Designing a nanobody against a Lactobacillaceae PRD domain-containing protein

The target is a PRD domain-containing protein from Lactobacillaceae, or possibly one domain of it: MEETTEKKLNLLKEMGKLDSDSFEFLVDVDDYFETNYYSNDNEMLLIHLSVAIGRVLDNELVDRMPDEMWKQISGKPEYKIAISVWNDLKFKAPVKFNEDETQYILLHVLNILRRNQND

The starting binder is a nanobody (VHH) of 121 residues: QVQLVESGGGLVQAGGSLRLSCAASGFNLGHGWIRWYRQAPGKEREWVAAILASSRAMYYADSVKGRFTISRDNAKNTVYLQMNSLKPEDTAVYYCNVEDDVIGRGKPDYWGQGTQVTVSA

Here is the predicted structure of the unmutated complex.
Amino acid sequence: MEETTEKKLNLLKEMGKLDSDSFEFLVDVDDYFETNYYSNDNEMLLIHLSVAIGRVLDNELVDRMPDEMWKQISGKPEYKIAISVWNDLKFKAPVKFNEDETQYILLHVLNILRRNQND
Amino acid sequence: QVQLVESGGGLVQAGGSLRLSCAASGFNLGHGWIRWYRQAPGKEREWVAAILASSRAMYYADSVKGRFTISRDNAKNTVYLQMNSLKPEDTAVYYCNVEDDVIGRGKPDYWGQGTQVTVSA
């Protein structure tokens, strides 16, 4: 995990906004991308997941992603890979995410997958 | 204290150009989605464009694709919407919206007063 990313997650933990189970999950997510996709810059996904977990624990809803935006995301070639990646990880999560949260999570996963192709 | 300030609207003839700005203060745009919406009189607010704040991921509504460009300036904590080849149907109040993904603000409910864009025929 990048040192600056770890500092931000530890700050959230110290503020009581990220519990130990959630922190462990984020470490597992980071390790997954470092190992399987050679990605060492996963901060956006990890911060998003920490905020999304907080919303679920607080019984708050995320605003629905615009349908036209989602259509563009789900139409990308890497979309099926993004689904497979999230299916490998989601059972480690300390909460269950609804469809609206899952769409934003998949957007962040897709961004990591596409970044390496457009290099 | 989080603040979003839209600017750059105005009156322009069809075919003209405008650049809208969304400046953030009290909040770092480096981790969230910045989205532009617009609302014409008597219509529902519609999505226009989005940018992931720290990457090259950019998305556009079909109605503006090829004419509008979203961009960011990290040094100024500002997102831009460059609008070219403007049409009368682009007339609307334009709003920027930010998902707060770092500490303290969990909702993209920060809608300023927006900036008016009027495109004359």

Numbering runs sequentially along each chain and follows no antibody scheme. The site is mostly helical. Binder H31, in CDR1, meets target E43 and I47, while L52 in CDR2 lies against target M44 and N111. Binder W33, W47, A50 and Y59 gather around target M69, and V102 in CDR3 reaches target I47. None of these binders has been made or assayed; all structures and outcomes are computed. Each variant is built on the best design so far, the current lead, and compared with it.

Here is the prediction for W33S + A57T: binding is sharply down. Binder W33 covers target M69 and L107 and hydrogen-bonds to H108, whereas A57 in CDR2 only grazes target N111. The variant cannot be placed reliably on the target. Serine may be too small and polar for this greasy patch, but the two mutations are not separated.

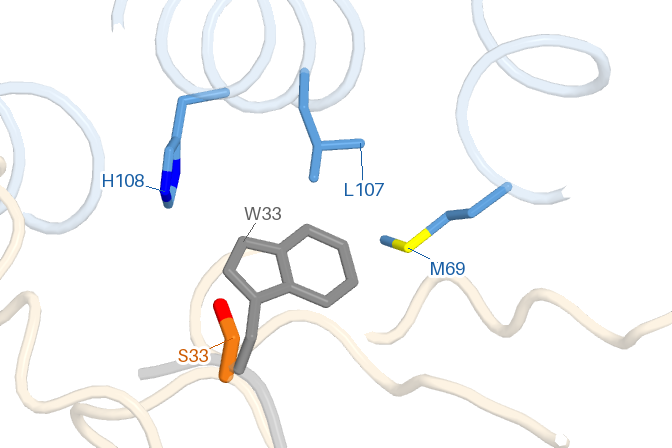
W33S is overlaid on the earlier pose, with the old side chain gray, the new one orange, and target M69, L107 and H108 blue. Here and below, any dashes link polar atoms that lie close in one sampled model; a bond that most other predictions lack is treated as absent in the text.

The S55N + A57R + Y59T variant is predicted to bind far less strongly than the current lead. In CDR2, S55 hydrogen-bonds to target N111, A57 sits near that residue, and Y59 spreads over target M69, Q72, I73 and L107. No dependable binding mode emerges afterward. Threonine probably cannot cover the same surface as the ring, although the other mutations may contribute.

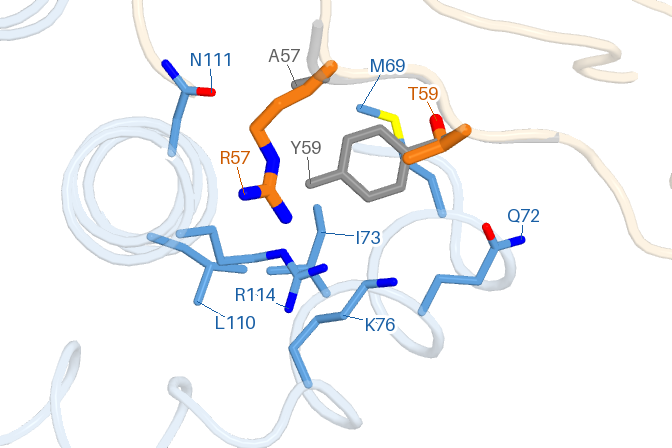
Y59T and A57R are overlaid on the earlier pose near target M69, Q72, I73 and N111.

With E99L, modelled affinity increases. Binder E99, in CDR3, makes only glancing contact with target H48, R55, V62 and Y104. Leucine settles against V62 and Y104, which plausibly suit a hydrocarbon better than a carboxylate. Next door, binder D100 gains packing and a hydrogen bond with target H48, plus a salt bridge to R55. This variant becomes the current lead.

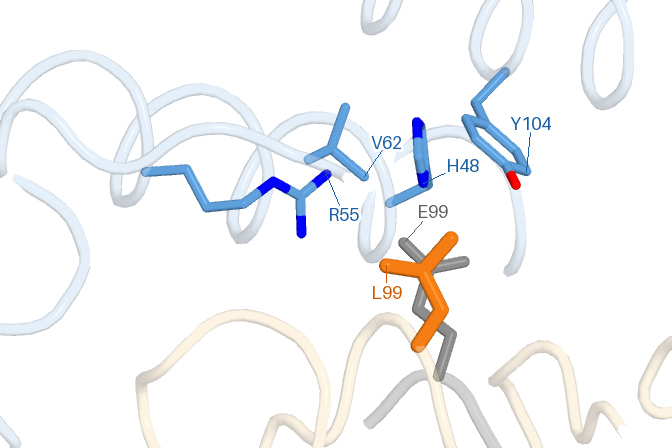
E99L is shown with target H48, R55, V62 and Y104.

For V102T, the computed call is that binding is flat. In CDR3, valine touches target I47 and V51, and the similarly shaped but more polar threonine keeps only I47. Salt bridges appear from binder R35 to target D63 and from binder R105 to target D58, perhaps offsetting the loss. Valine stays.

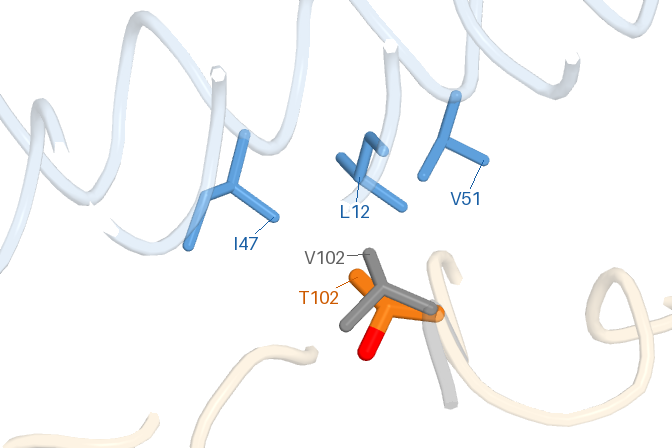
V102T is shown with target L12, I47 and V51.

It seems from the modelling that W33I + R105E + P108W binds more strongly than the current lead. Binder I33 gives up target M69 and the H108 hydrogen bond but keeps nonpolar contact with L107 and adds Y104. In CDR3, P108 touches only target R55, whereas tryptophan extends across V51, G54, R55 and E60 and hydrogen-bonds to E60. Binder position 105 skims target K17 with either charge, and binder L52 gains target L107. The wider coverage at 108 is a plausible cause, though it is not isolated. All three mutations carry forward.

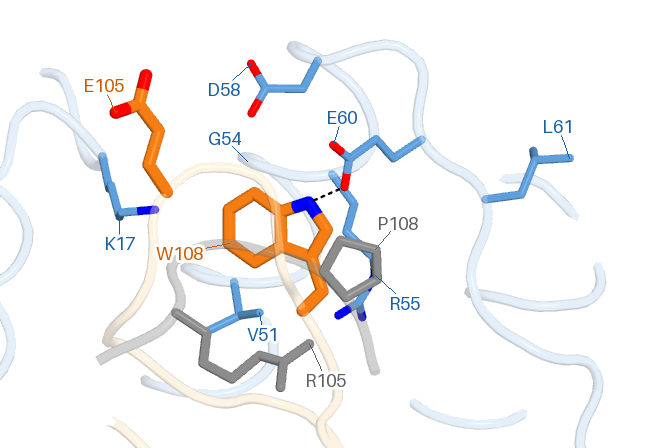
P108W and R105E are shown with target K17, V51, G54, R55 and E60.

With L52N, affinity is expected to fall steeply. Binder L52 rests on target L107 and N111, while asparagine hardly reaches N111 and loses L107. The side chains are similar in size, so this single mutation suggests that hydrophobic character matters here.

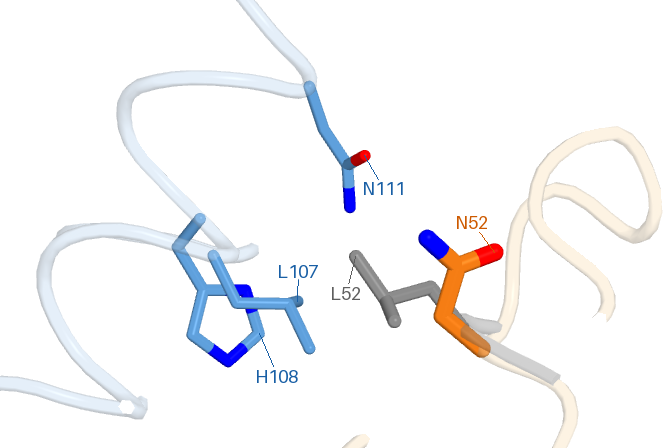
L52N is shown with target L107, H108 and N111.

Here is the prediction for Y59H + G104F + G106N: binding is far down. Binder H59 keeps target M69 and hydrogen-bonds to Q72, but loses tyrosine's contact with I73 and L107. Both CDR3 glycines lie at the fringe of target K17; afterward F104 finds no lasting partner and N106 hydrogen-bonds to K17. Binder D100 also loses its packing against target H48. The new hydrogen bonds apparently do not repay the lost packing.

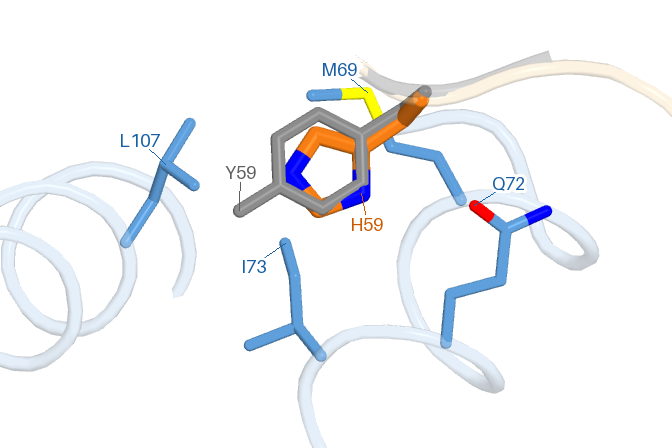
Y59H is shown with target M69, Q72, I73 and L107.

The Y59K variant is predicted to bind much less strongly than the current lead. Binder Y59 changes alone here, and without its ring over target M69, Q72, I73 and L107, no convincing complex forms in the model. A flexible, charged lysine is probably costly to bury on this largely nonpolar surface.

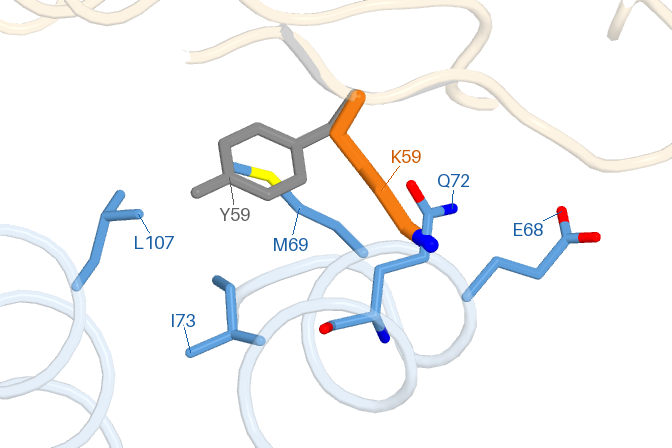
Y59K is overlaid on the earlier pose near target M69, Q72, I73 and L107.

With R35S + A53L, computed affinity decreases. Binder R35, in CDR1, forms a salt bridge with target D63 and a hydrogen bond to Y104, and the short serine keeps neither. In CDR2, A53 brushes target M44, yet the larger leucine makes no consistent contact. The loss at 35 is the likelier explanation.

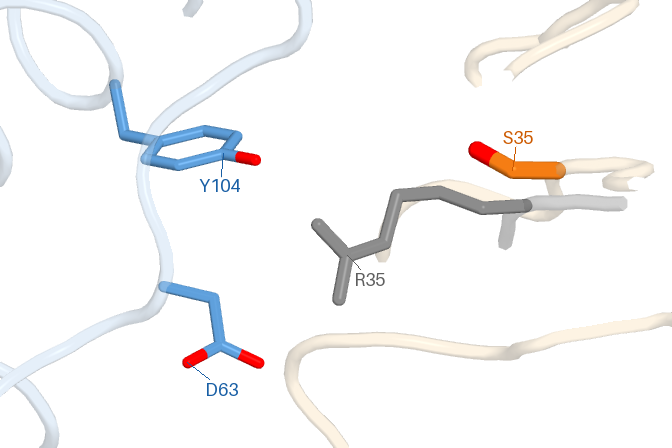
R35S is shown with target D63 and Y104.

The call for I103Y is that predicted binding is flat. This CDR3 position trades a faint touch on target M15 for packing against L11. The new contact brings no evident benefit, and isoleucine stays.

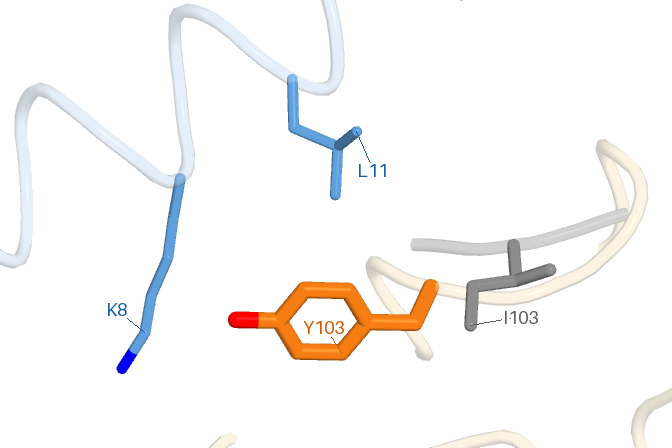
I103Y is shown near target K8 and L11, with the old binder overlaid on the new pose.

In the model, R35N + Y59K seems to bind far less strongly than the current lead. The variant removes both the arginine that engages target D63 and Y104 and the ring over the target's M69 patch, and its position on the target is uncertain. Y59K alone gives a large drop, so we learn little about asparagine at 35.

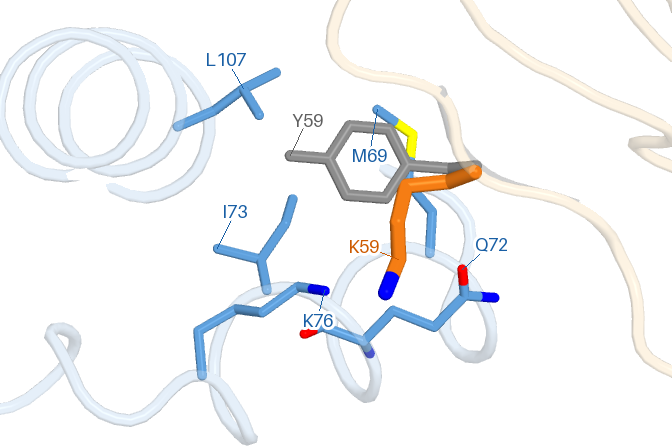
Y59K is overlaid on the earlier pose beside target M69, Q72, I73, K76 and L107.

With A57F + D100K + D109N, affinity is expected to stay put. Binder F57 reaches beyond alanine to lie against target N111, R114 and R115. In CDR3, N109 replaces a like-charge approach to target D63 with a hydrogen bond. However, K100 loses aspartate's bonds to target H48 and R55 and only grazes V51. Binder D101 takes over H48 and binder I103 gains target S50, while binder H31, L99 and W108 each shed some packing. Gains and losses may cancel, and none of the mutations is kept.

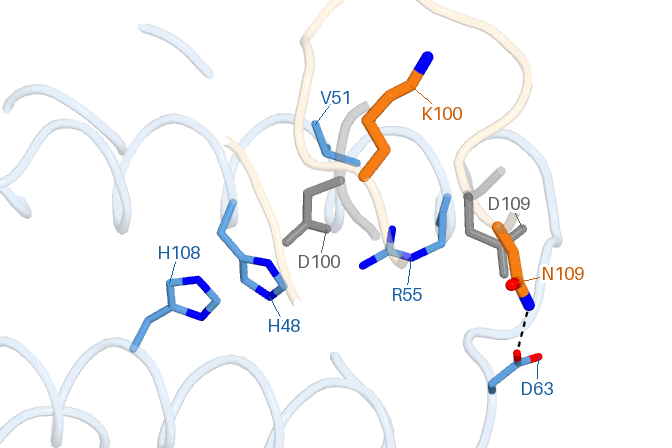
D100K and D109N are shown with target H48, V51, R55 and D63.

Here is the prediction for R35G + Y59L: binding is down. Glycine at binder 35 has no side chain to reach target D63 or Y104. Binder L59 retains target M69 and I73 but loses Q72 and L107. Elsewhere, binder Y37 gains target P66 and binder W108 loses target G54. The drop is milder than with Y59K, suggesting that a nonpolar side chain preserves part of tyrosine's role.

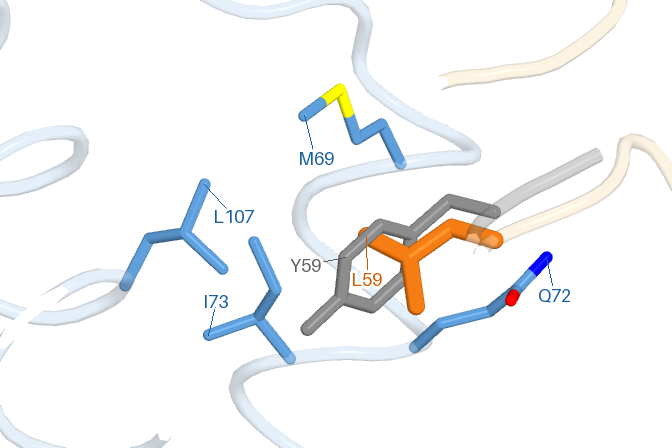
Y59L is shown with target M69, Q72, I73 and L107.

The R35K + W108Y variant is predicted to bind more strongly than the current lead. Binder K35 keeps the hydrogen bond to target Y104 but lacks the D63 salt bridge. Binder Y108 still covers target V51, R55 and E60, without the G54 contact or the E60 hydrogen bond. Binder Y37 gains target P66, and binder Y59 slips off target Q72. These contacts do not readily explain the gain. Both mutations carry forward.

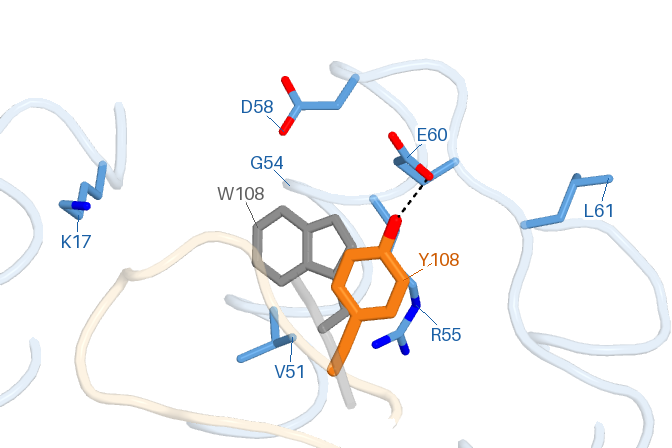
W108Y is shown with target V51, G54, R55 and E60.

With D100L + D101E, modelled affinity decreases. Binder D100 packs against target H48 and V51, hydrogen-bonds to H48 and pairs with R55, whereas leucine merely skims V51. Binder position 101 moves from the edge of V51 to engage H48, but does not restore the salt bridge, which may account for the decline. Binder H31 and V102 also leave target I47, while binder I103 gains target K8 and L12.

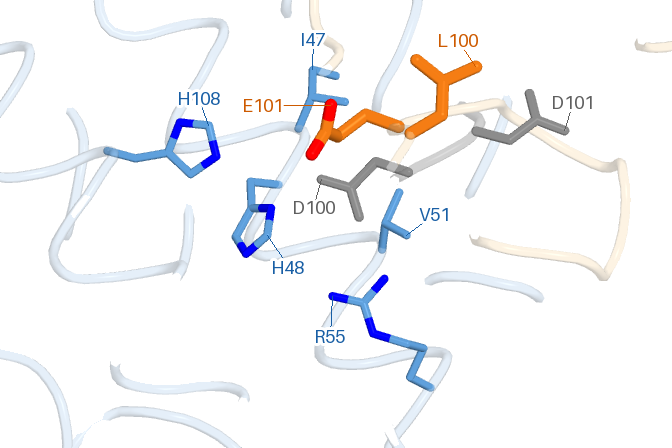
D100L and D101E are shown with target I47, H48, V51 and R55.

For H31N + G104P, the computed call is that binding is flat. Binder N31 preserves histidine's hydrogen bonds to target K8 and E43 and its packing against E43 and I47, though not against K8. Proline at 104 loses glycine's backbone hydrogen bond to target K17 and lightly touches M15. Binder Y59 regains target Q72, and binder Y108 hydrogen-bonds to the backbone of target G54. The current lead is unchanged.

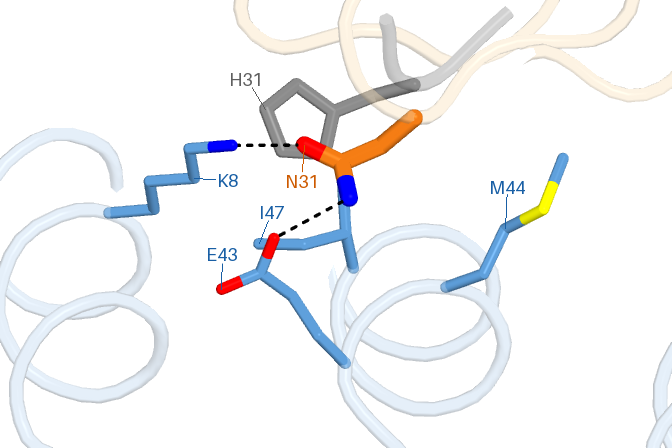
H31N is shown with target K8, E43, M44 and I47.

G104P alone is predicted to bind about as strongly as the current lead. Again the bond to target K17 disappears and binder Y108 bonds to target G54, while binder H31 loses its hydrogen bond to target K8. Together with the previous variant, this suggests that the K17 bond is dispensable and H31N roughly neutral. Glycine stays.

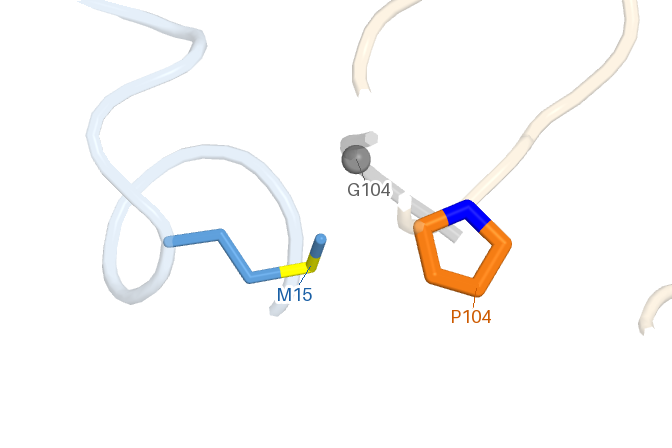
G104P is shown near target M15, with the old binder overlaid on the new pose.

With I33L + L52R + D100E, affinity is expected to drop greatly. Binder I33 lies against target Y104, L107 and H108, binder L52 against target M44, L107 and N111, and binder D100 bonds to target H48 and R55. The variant has no trustworthy placement from which to read new contacts. Given L52N, a charge at 52 is a reasonable suspect, but the altered branching at 33 or longer acid at 100 could also matter.

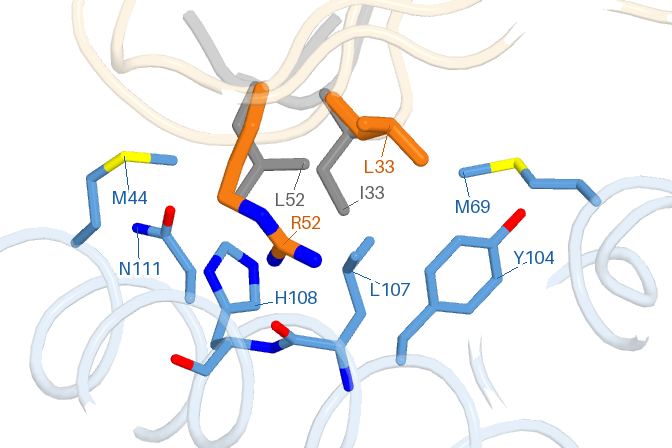
L52R and I33L are overlaid on the earlier pose near target M44, Y104, L107, H108 and N111.

The best design overall is the R35K + W108Y variant, which differs from the start by W33I + R35K + E99L + R105E + P108Y. It is predicted to bind far better than the starting nanobody, and its interface is modelled with confidence.

Its sequence is: QVQLVESGGGLVQAGGSLRLSCAASGFNLGHGIIKWYRQAPGKEREWVAAILASSRAMYYADSVKGRFTISRDNAKNTVYLQMNSLKPEDTAVYYCNVLDDVIGEGKYDYWGQGTQVTVSA

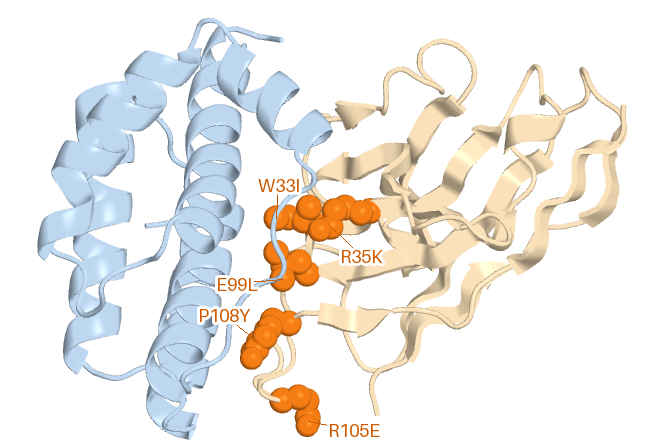
The final complex shows the target in pale blue and the binder in pale orange, with side chains that differ from the start as orange spheres.

What does this target want from a binder? The predictions favor nonpolar cover for target M44, M69, I73, Y104 and L107, supplied by binder I33, L52 and Y59, with framework W47 alongside. They also favor leucine at binder 99, against target V62 and Y104. Single mutations support the choices at 52, 59 and 99. Combined mutations point, less directly, to a long, basic hydrogen-bond donor at binder 35 for target Y104, aspartate at binder 100 for target H48 and R55, and an aromatic ring at binder 108 over target V51, R55 and E60.

The predictions argue against polar or charged replacements at binder 52 and 59 and, more tentatively, against serine at 33, short side chains at 35, and removing the acid at 100 without compensation. Binder positions 31, 102, 103 and 104 tolerate the substitutions V102T, I103Y, H31N and G104P, but gain no predicted affinity from them.